Mutating a minibinder against Roseibium CsgE

The target is the curli production assembly/transport component CsgE from Roseibium.

Target sequence: MWFFRTLYQIIAGRLIRDFETKANNGTTNVTLSLKQETGDGSYFVVLALKSAGNYQYAHFSRQQFDMFAAEVAAIQADLSNL

Starting binder, 90 residues: SDFEEVLEILKALADNPAPPEGGMTVNIRVIPEPDGTKWIIVEVFDENGNLKLRMEPEFDKYDRLVSIVIFVYDDDGNPTVTVIEFEHDQ

Predicted structure:
Amino acid sequence: MWFFRTLYQIIAGRLIRDFETKANNGTTNVTLSLKQETGDGSYFVVLALKSAGNYQYAHFSRQQFDMFAAEVAAIQADLSNL
Amino acid sequence: SDFEEVLEILKALADNPAPPEGGMTVNIRVIPEPDGTKWIIVEVFDENGNLKLRMEPEFDKYDRLVSIVIFVYDDDGNPTVTVIEFEHDQ
């Protein structure tokens, strides 16, 4: 118990911004969080998919997220032409 | 309860990696057993999908933490296993 609590308090990043939406007919919460690392001040992004009893987190560096966002924008443009 | 507290802490750790390592993923699953005991299974994967860390906190039917099994995998996929046990009064 102390082990996990102490570890979290030392390493938690600073939340800058997040947003939340739903997927899978409302059964999954999808969050995207922009955070700043407390040690070196670098920025990163966490994508989380949360449903009952199942929590998945994907971590993006800035460069990885820039690539991901470009692909999302491309898909959104394709959808606009349908 | 120990269960609720550990689950929330693990979710917070997964949401706040340090140092941030792009491409990593974390999966947290809650596994209830018919006898009222339950497990939390945590798996951490690198950018190539290789399992690097697995933790298995175990809770009794009163949601008290009774053990944690930790697997740390080297680059060849070989685990080093650590077991932590917790005492509780009856």
């Amino acid at each position: 118990m102390w082990f996990f609590r102490t570890l979290y308090q030392i390493i938690a990043g600073r939340l800058i911004r997040d947003f939340e939406t739903k997927a899978n007919n409302g059964t999954t919460n999808v969050t995207l969080s922009l955070k700043q690392e407390t040690g070196d001040g670098s920025y990163f992004v966490v994508l989380a998919l949360k449903s009952a009893g199942n929590y998945q987190y994907a971590h993006f560096s800035r460069q990885q997220f820039d690539m991901f966002a470009a692909e999302v924008a491309a898909i959104q443009a394709d959808l606009s032409n349908l | 309860s120990d269960f609720e507290e550990v689950l929330e802490i693990l979710k917070a750790l997964a949401d706040n990696p340090a140092p941030p390592e792009g491409g990593m993923t974390v999966n947290i699953r809650v596994i209830p057993e018919p006898d009222g005991t339950k497990w939390i299974i945590v798996e951490v994967f690198d950018e190539n999908g290789n399992l690097k860390l697995r933790m298995e906190p175990e809770f009794d039917k009163y949601d008290r933490l009774v053990s944690i099994v930790i697997f740390v995998y080297d680059d060849d996929g070989n685990p080093t296993v650590t077991v932590i046990e917790f005492e509780h009064d009856q």

Everything said here about binding, like every structure described, comes from computation rather than measurement.

The first step makes P17Q and A18D in the loop after the binder's first helix. P17 rests against target F44 and H59, and A18 against target I11. With these mutations, the binder is predicted to hold the target more firmly, and the variant becomes the current lead. The pose shifts. Q17 now lies against target M1, W2 and F4 and hydrogen bonds to the backbone of M1, F4 and R5, while D18 only grazes W2 and R5. Binder F3 and L7 pick up target I11, and binder E5 loses its salt bridge to target R5. Glutamine's amide is a plausible partner for exposed backbone at the start of the target helix, though two mutations and a new pose cannot be disentangled.

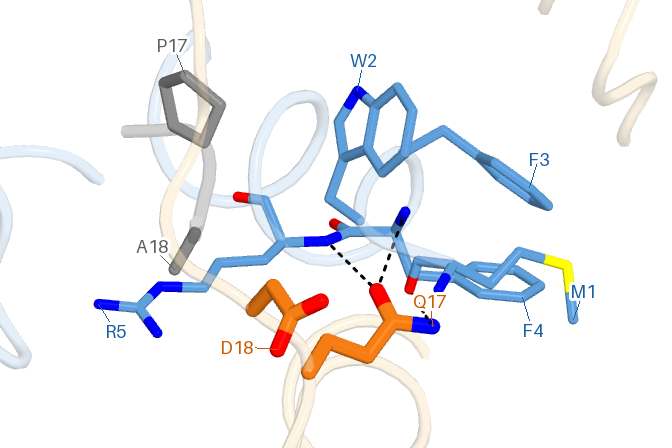
P17Q and A18D near target M1 through R5, with the old binder laid onto the new pose, old side chains in gray, new ones in orange and target residues in blue. Only one of the repeated predictions is pictured each time, with dashes for its possible hydrogen bonds; only those that persist from model to model count as bonds in the text.

Next come L7Q and I70Q. Binder L7, in the helix, touches target I11, and I70, on the binder's fourth strand, touches target F4. Think of this pair as a large downgrade to predicted binding. No reliable pose emerges, so there are no new contacts to inspect. Polar amides are probably poor substitutes where two hydrophobic side chains meet the greasy face of the target helix.

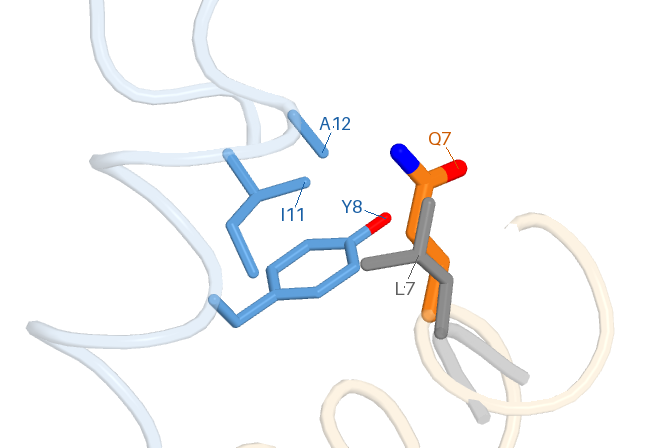
Binder L7Q beside target Y8, I11 and A12.

A14G and P19D alter a helix alanine that sits against target F4 and R5, and a loop proline that leans on the same R5. Provided both are present, the binder's hold is expected to loosen. G14 and D19 only brush the target, and Q17 loses its hydrogen bonds to the backbone of target F4 and R5. Both changes add flexibility, which may unsettle the segment that presents Q17.

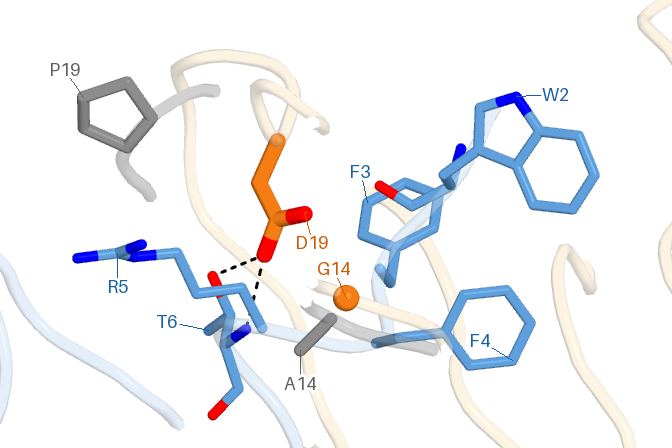
A14G and P19D near target W2 through T6, with the old binder laid onto the new pose.

F3Q acts alone on the binder's helix, where the phenylalanine contacts target I11. With F3Q, the modelled binder holds the target less firmly. The glutamine finds no lasting contact, which suggests that hydrophobic cover for I11 is useful in this pose.

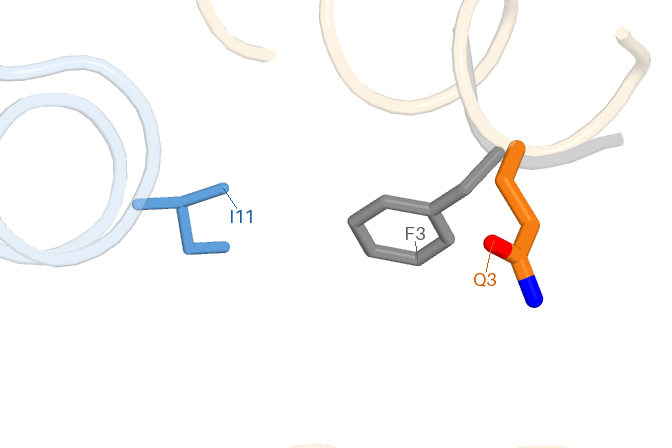
Binder F3Q and target I11.

The next step combines K11R, at a helix position lying against target Y8, with P19E, at the proline next to target R5. The prediction makes this a downgrade to binding. R11 keeps the Y8 contact, but E19 ends up near target D40, and binder L10 loses touch with target F4. Repulsion between the two carboxylates is a likely contributor, along with the loss of the proline's packing.

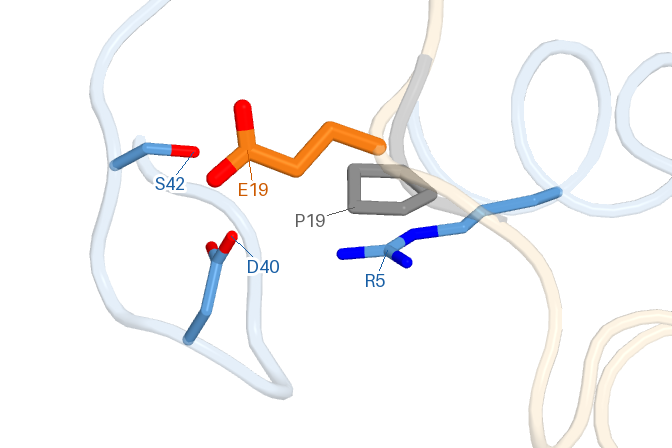
P19E among target R5, D40 and S42.

A14I and D18E change the alanine against target F4 and R5, and the aspartate that skims target W2 and R5. Once they are in, the predicted hold loosens sharply. The complex has no trustworthy pose. I suspect that the beta-branched isoleucine crowds a close approach between the helices, although the longer acid at 18 may contribute.

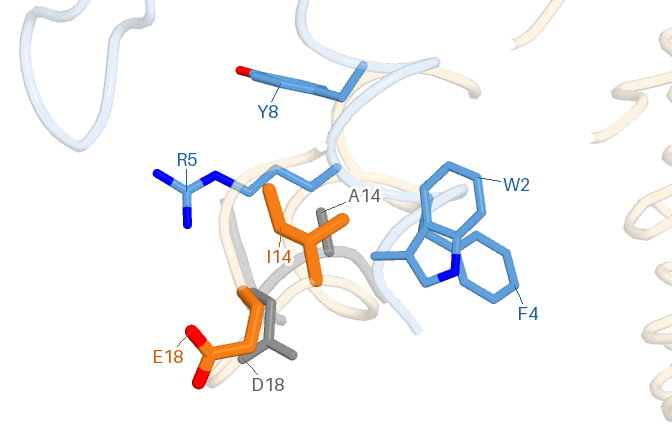
A14I and D18E with target W2, F4, R5 and Y8.

K52Q and L53Q fall on the binder's third strand, where K52 contacts target F3 and L53 contacts both target F3 and F4. With the two glutamines, the binder is predicted to hold far less firmly, and it cannot be placed with confidence. These aromatic rings presumably need a nonpolar surface, which leucine supplies much better than glutamine.

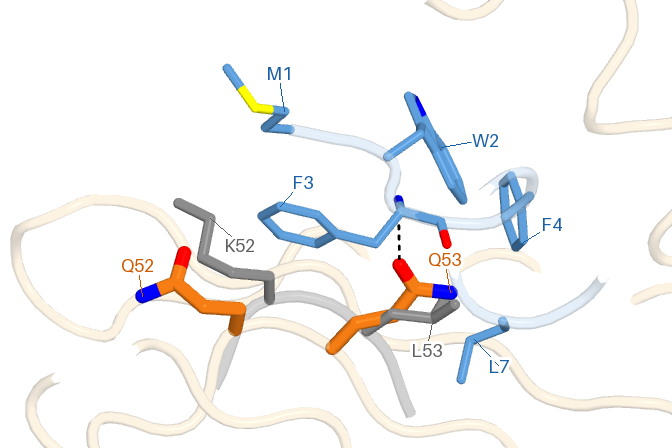
K52Q and L53Q facing target M1 through F4 and target L7.

Back in the helix, L13I and A14K replace neighbors that both touch target F4, with A14 also touching R5. Think of them as a major downgrade to computed binding. I13 still meets F4, whereas K14 lies against target R5 and Y8 instead. Q17 gains packing on R5 but loses its hydrogen bond to the F4 backbone. The long lysine may be unable to sit where the alanine methyl does, though its effect is not separated from that of L13I.

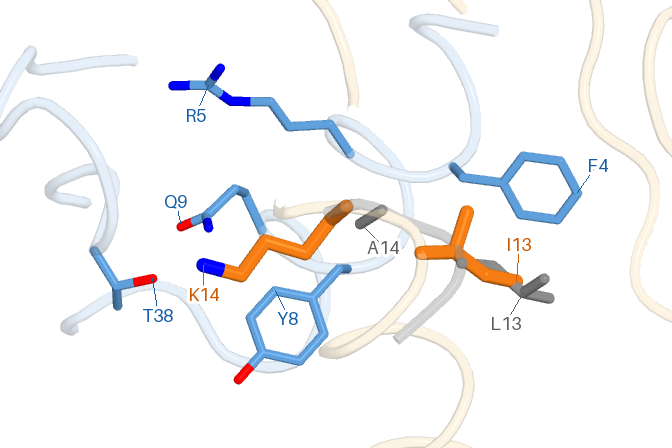
L13I and A14K near target F4, R5, Y8, Q9 and T38.

L7F and L53K take two binder leucines, the first against target I11 and the second against target F3 and F4. Provided this pair is present, the modelled hold slackens greatly, and no dependable pose remains. A charge placed against the two target rings is the more obvious liability, but the larger side chain at 7 could also cost something.

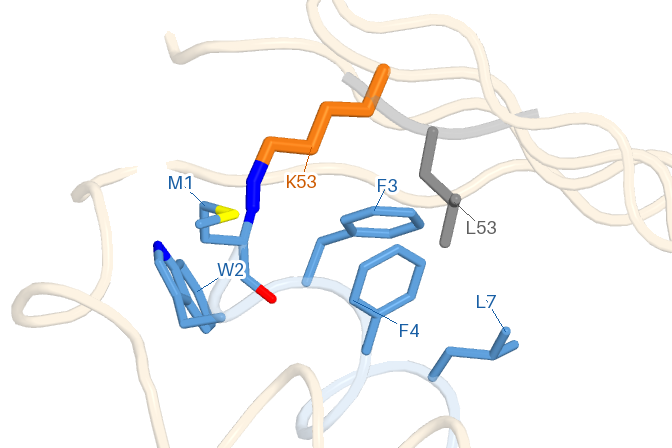
L53K facing target M1 through F4 and target L7.

Q17L changes only the loop glutamine, which nestles against target M1, W2 and F4 and hydrogen bonds to the nearby backbone. With leucine there, the binder is expected to hold the target far less firmly. The prediction settles on no convincing arrangement. Leucine is of similar size but has no side-chain donor or acceptor, so the amide seems to matter more than simply filling the space.

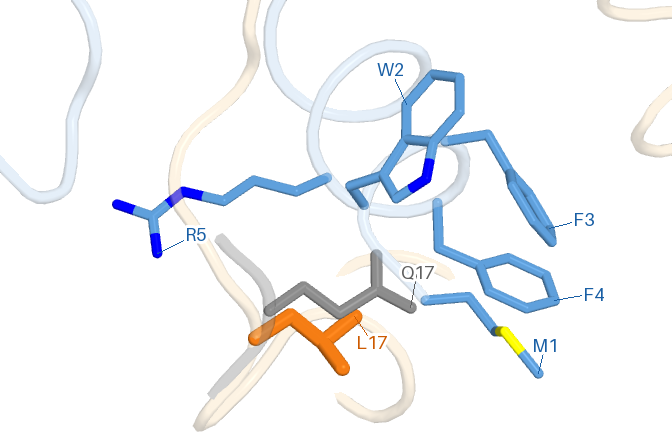
Q17L beside target M1 through R5.

L7D and V26A follow. Binder L7 touches target I11, while V26, on the binder's first strand, touches target L7 and Y57 and pairs with the Y57 backbone. Count this as a predicted downgrade. A26 retains the backbone pairing and the contact with Y57 but no longer reaches target L7, and D7 hardly meets the target. Binder F3 and L10 also lose target I11 and F4, respectively. The strand pairing survives, so thinner hydrophobic packing is the likely cost.

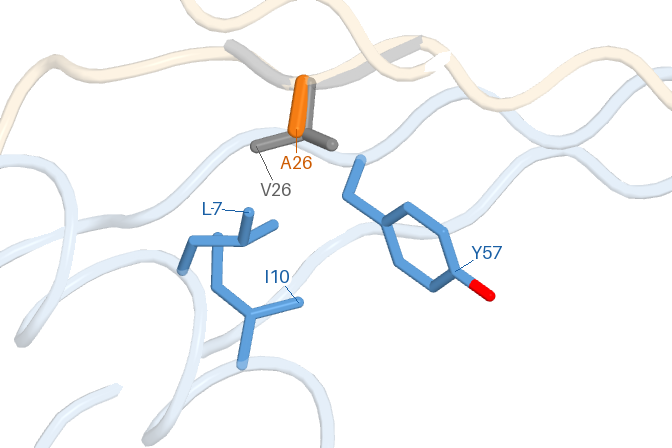
V26A with target L7, I10 and Y57.

A14L enlarges the alanine against target F4 and R5, and I28A trims a first-strand residue that lies on target Y55 and Y57 and pairs with the Y55 backbone. With both in place, the computed hold loosens severely, leaving no credible pose. Crowding at 14, lost cover for the tyrosines, or both could explain it.

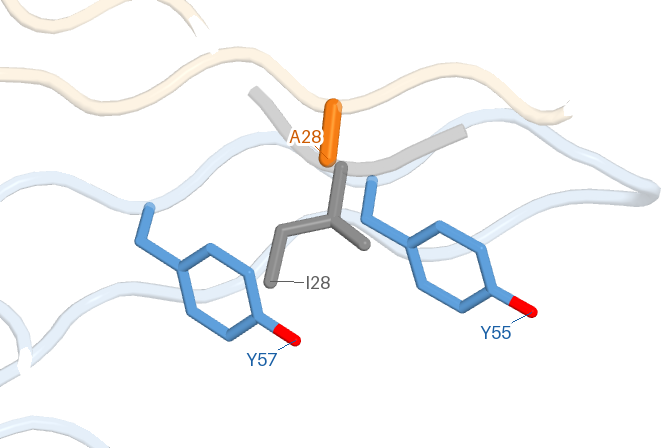
I28A beside target Y55 and Y57.

P19L and K52A replace the proline on target R5 and the lysine on target F3. With these mutations, the binder holds less firmly in the prediction. Each new residue keeps the old partner, and the loss appears elsewhere, between binder L10 and target F4. The local contacts do not explain the result well, though every variant so far that gives up P19 fares worse, hinting that its rigidity helps.

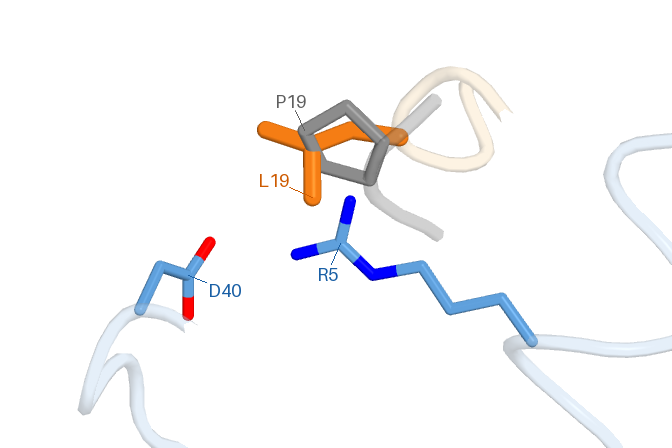
P19L near target R5 and D40.

F3L and Q17A revisit the binder phenylalanine on target I11 and the glutamine bonded to the target's N-terminal backbone. Think of the combination as a downgrade to modelled binding. L3 makes no persistent contact, A17 only grazes target M1, W2 and R5, and binder P20 loses target T6. The missing amide again looks costly. The drop is smaller than with Q17L, perhaps because alanine does not also push nonpolar bulk against polar backbone.

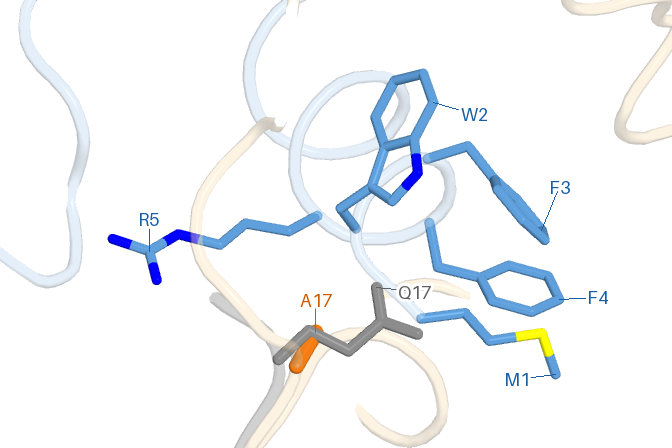
Q17A beside target M1 through R5.

L10I and L53R alter a helix leucine that contacts target F4, L7 and Y8, and the strand leucine on target F3 and F4. Provided both are present, the hold is predicted to weaken greatly. There is no reliable model of the complex. Each polar replacement for L53 has now ended this way, consistent with a need for hydrophobic character there, although each comes with a second mutation.

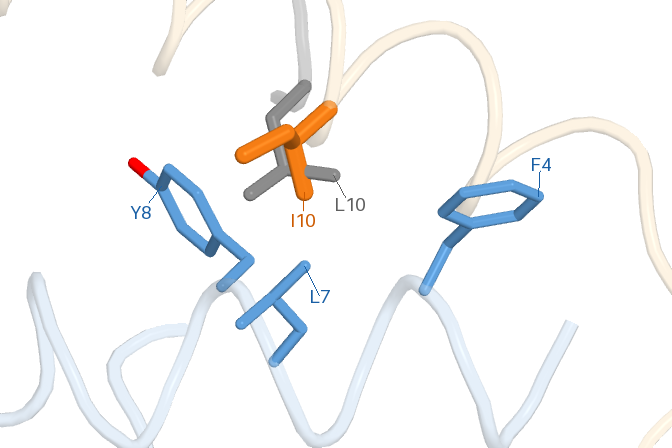
L10I against target F4, L7 and Y8.

L7Y changes, on its own, the binder leucine that touches target I11. With tyrosine, the binder is computed to hold the target less firmly. Y7 hydrogen bonds to target Y8 and lies against Y8 and A12, and binder A14, Q17 and V26 gain contacts too. It gives up I11, however, and that aliphatic contact may be worth more than the additions.

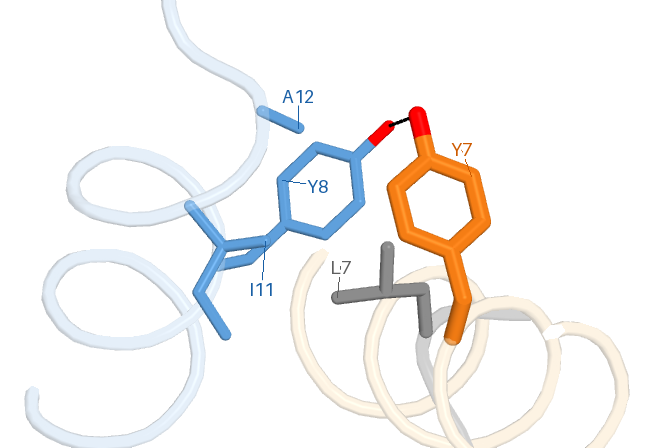
Binder L7Y beside target Y8, I11 and A12.

K11R is now paired with E21P. K11 lies against target Y8, and E21, in the binder's loop, has no stable partner on the target. Think of this pair as an upgrade to predicted binding; both mutations pass into the current lead. R11 stays on Y8, while P21 meets target W2. D18 takes over hydrogen bonding to the target M1 backbone from Q17, which gains packing on R5. Proline offers the tryptophan a nonpolar ring and probably stiffens the loop. Since K11R also appears in a losing pair, E21P is the tempting explanation, but neither is tested alone.

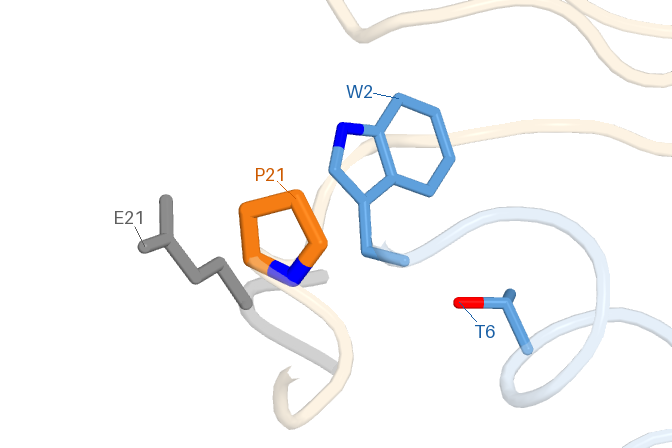
E21P with target W2 and T6.

M24P sits near the start of the binder's first strand, where methionine contacts target W2, T6 and H59 and pairs with the H59 backbone. Provided M24P is present, the predicted hold tightens greatly, and this variant becomes the current lead. P24 keeps all those partners, including the backbone hydrogen bond, which proline can accept through its carbonyl. Nearby, D18 gains contact with target W2, and P20 with target R5 and E37. Because the new contacts appear at other positions, I infer that proline fixes the junction of loop and strand in a shape that suits the target.

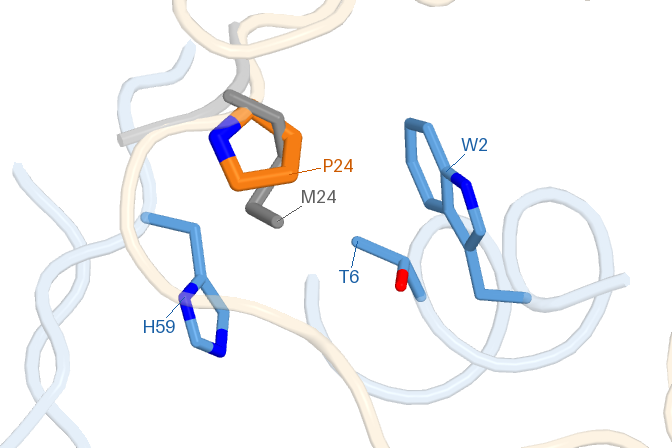
M24P among target W2, T6 and H59.

D18Y and K52V change the aspartate that now bonds to the target M1 backbone and touches M1 and W2, and the lysine lying along target W2 and F3. With these mutations, the binder is predicted to hold far less firmly, and its placement becomes uncertain. Tyrosine may not reproduce the aspartate's compact polar contact, and valine may be too short to span the two rings.

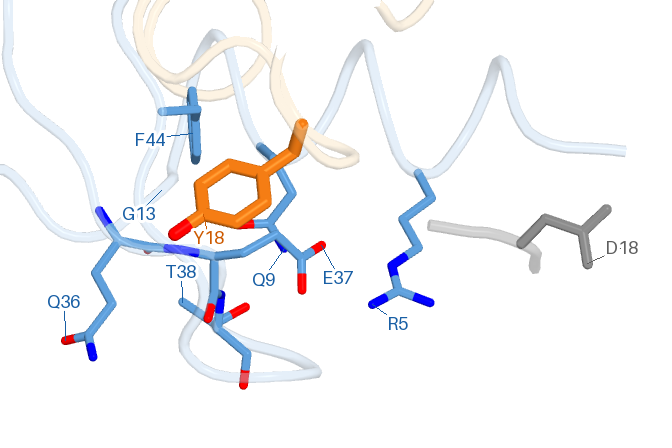
D18Y with the variant laid onto the earlier design's pose, showing target R5, Q9, G13, Q36, E37, T38 and F44.

The best design is therefore the lead after M24P, carrying K11R, P17Q, A18D, E21P and M24P. It is predicted to bind far better than the starting design, and its interface is modelled with confidence.

Final sequence: SDFEEVLEILRALADNQDPPPGGPTVNIRVIPEPDGTKWIIVEVFDENGNLKLRMEPEFDKYDRLVSIVIFVYDDDGNPTVTVIEFEHDQ

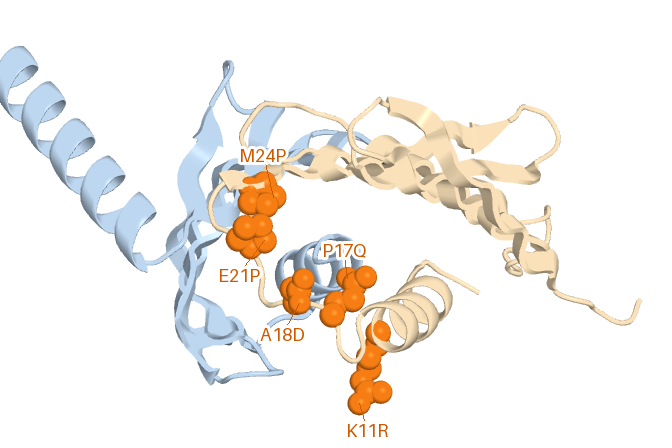
The whole final complex, with the target in pale blue, the binder in pale orange and side chains that differ from the start as orange spheres.

The predictions favor a binder that pairs with the target's strand while cradling its N-terminal helix. Binder G23, P24, V26, I28 and V30 make backbone hydrogen bonds along target H59, Y57, Y55 and G53, with the branched side chains at 26 and 28 covering the tyrosines. The cradle is largely aliphatic: binder L10, L13, L53, M55 and I70 surround target F4, binder L7 meets target I11, and binder V42 and V44 meet target L7. The long side chains of R11 and K52 lie along target aromatics. Some of these positions are never mutated and most others only in pairs, so their individual weights remain uncertain.

In the connecting loop, the predictions favor glutamine at 17 and aspartate at 18 to engage the target's N-terminal backbone, followed by prolines at 19, 20, 21 and 24 fitted around target W2, R5 and T6. They favor keeping alanine at 14 over either glycine or something bulky. They argue against polar or charged replacements for the cradle's hydrophobic residues, trimming the side chains at 26 and 28, an acid at 19 near target D40, a nonpolar residue at 17, and exchanging the leucine at 7 for an aromatic, even one that adds a hydrogen bond.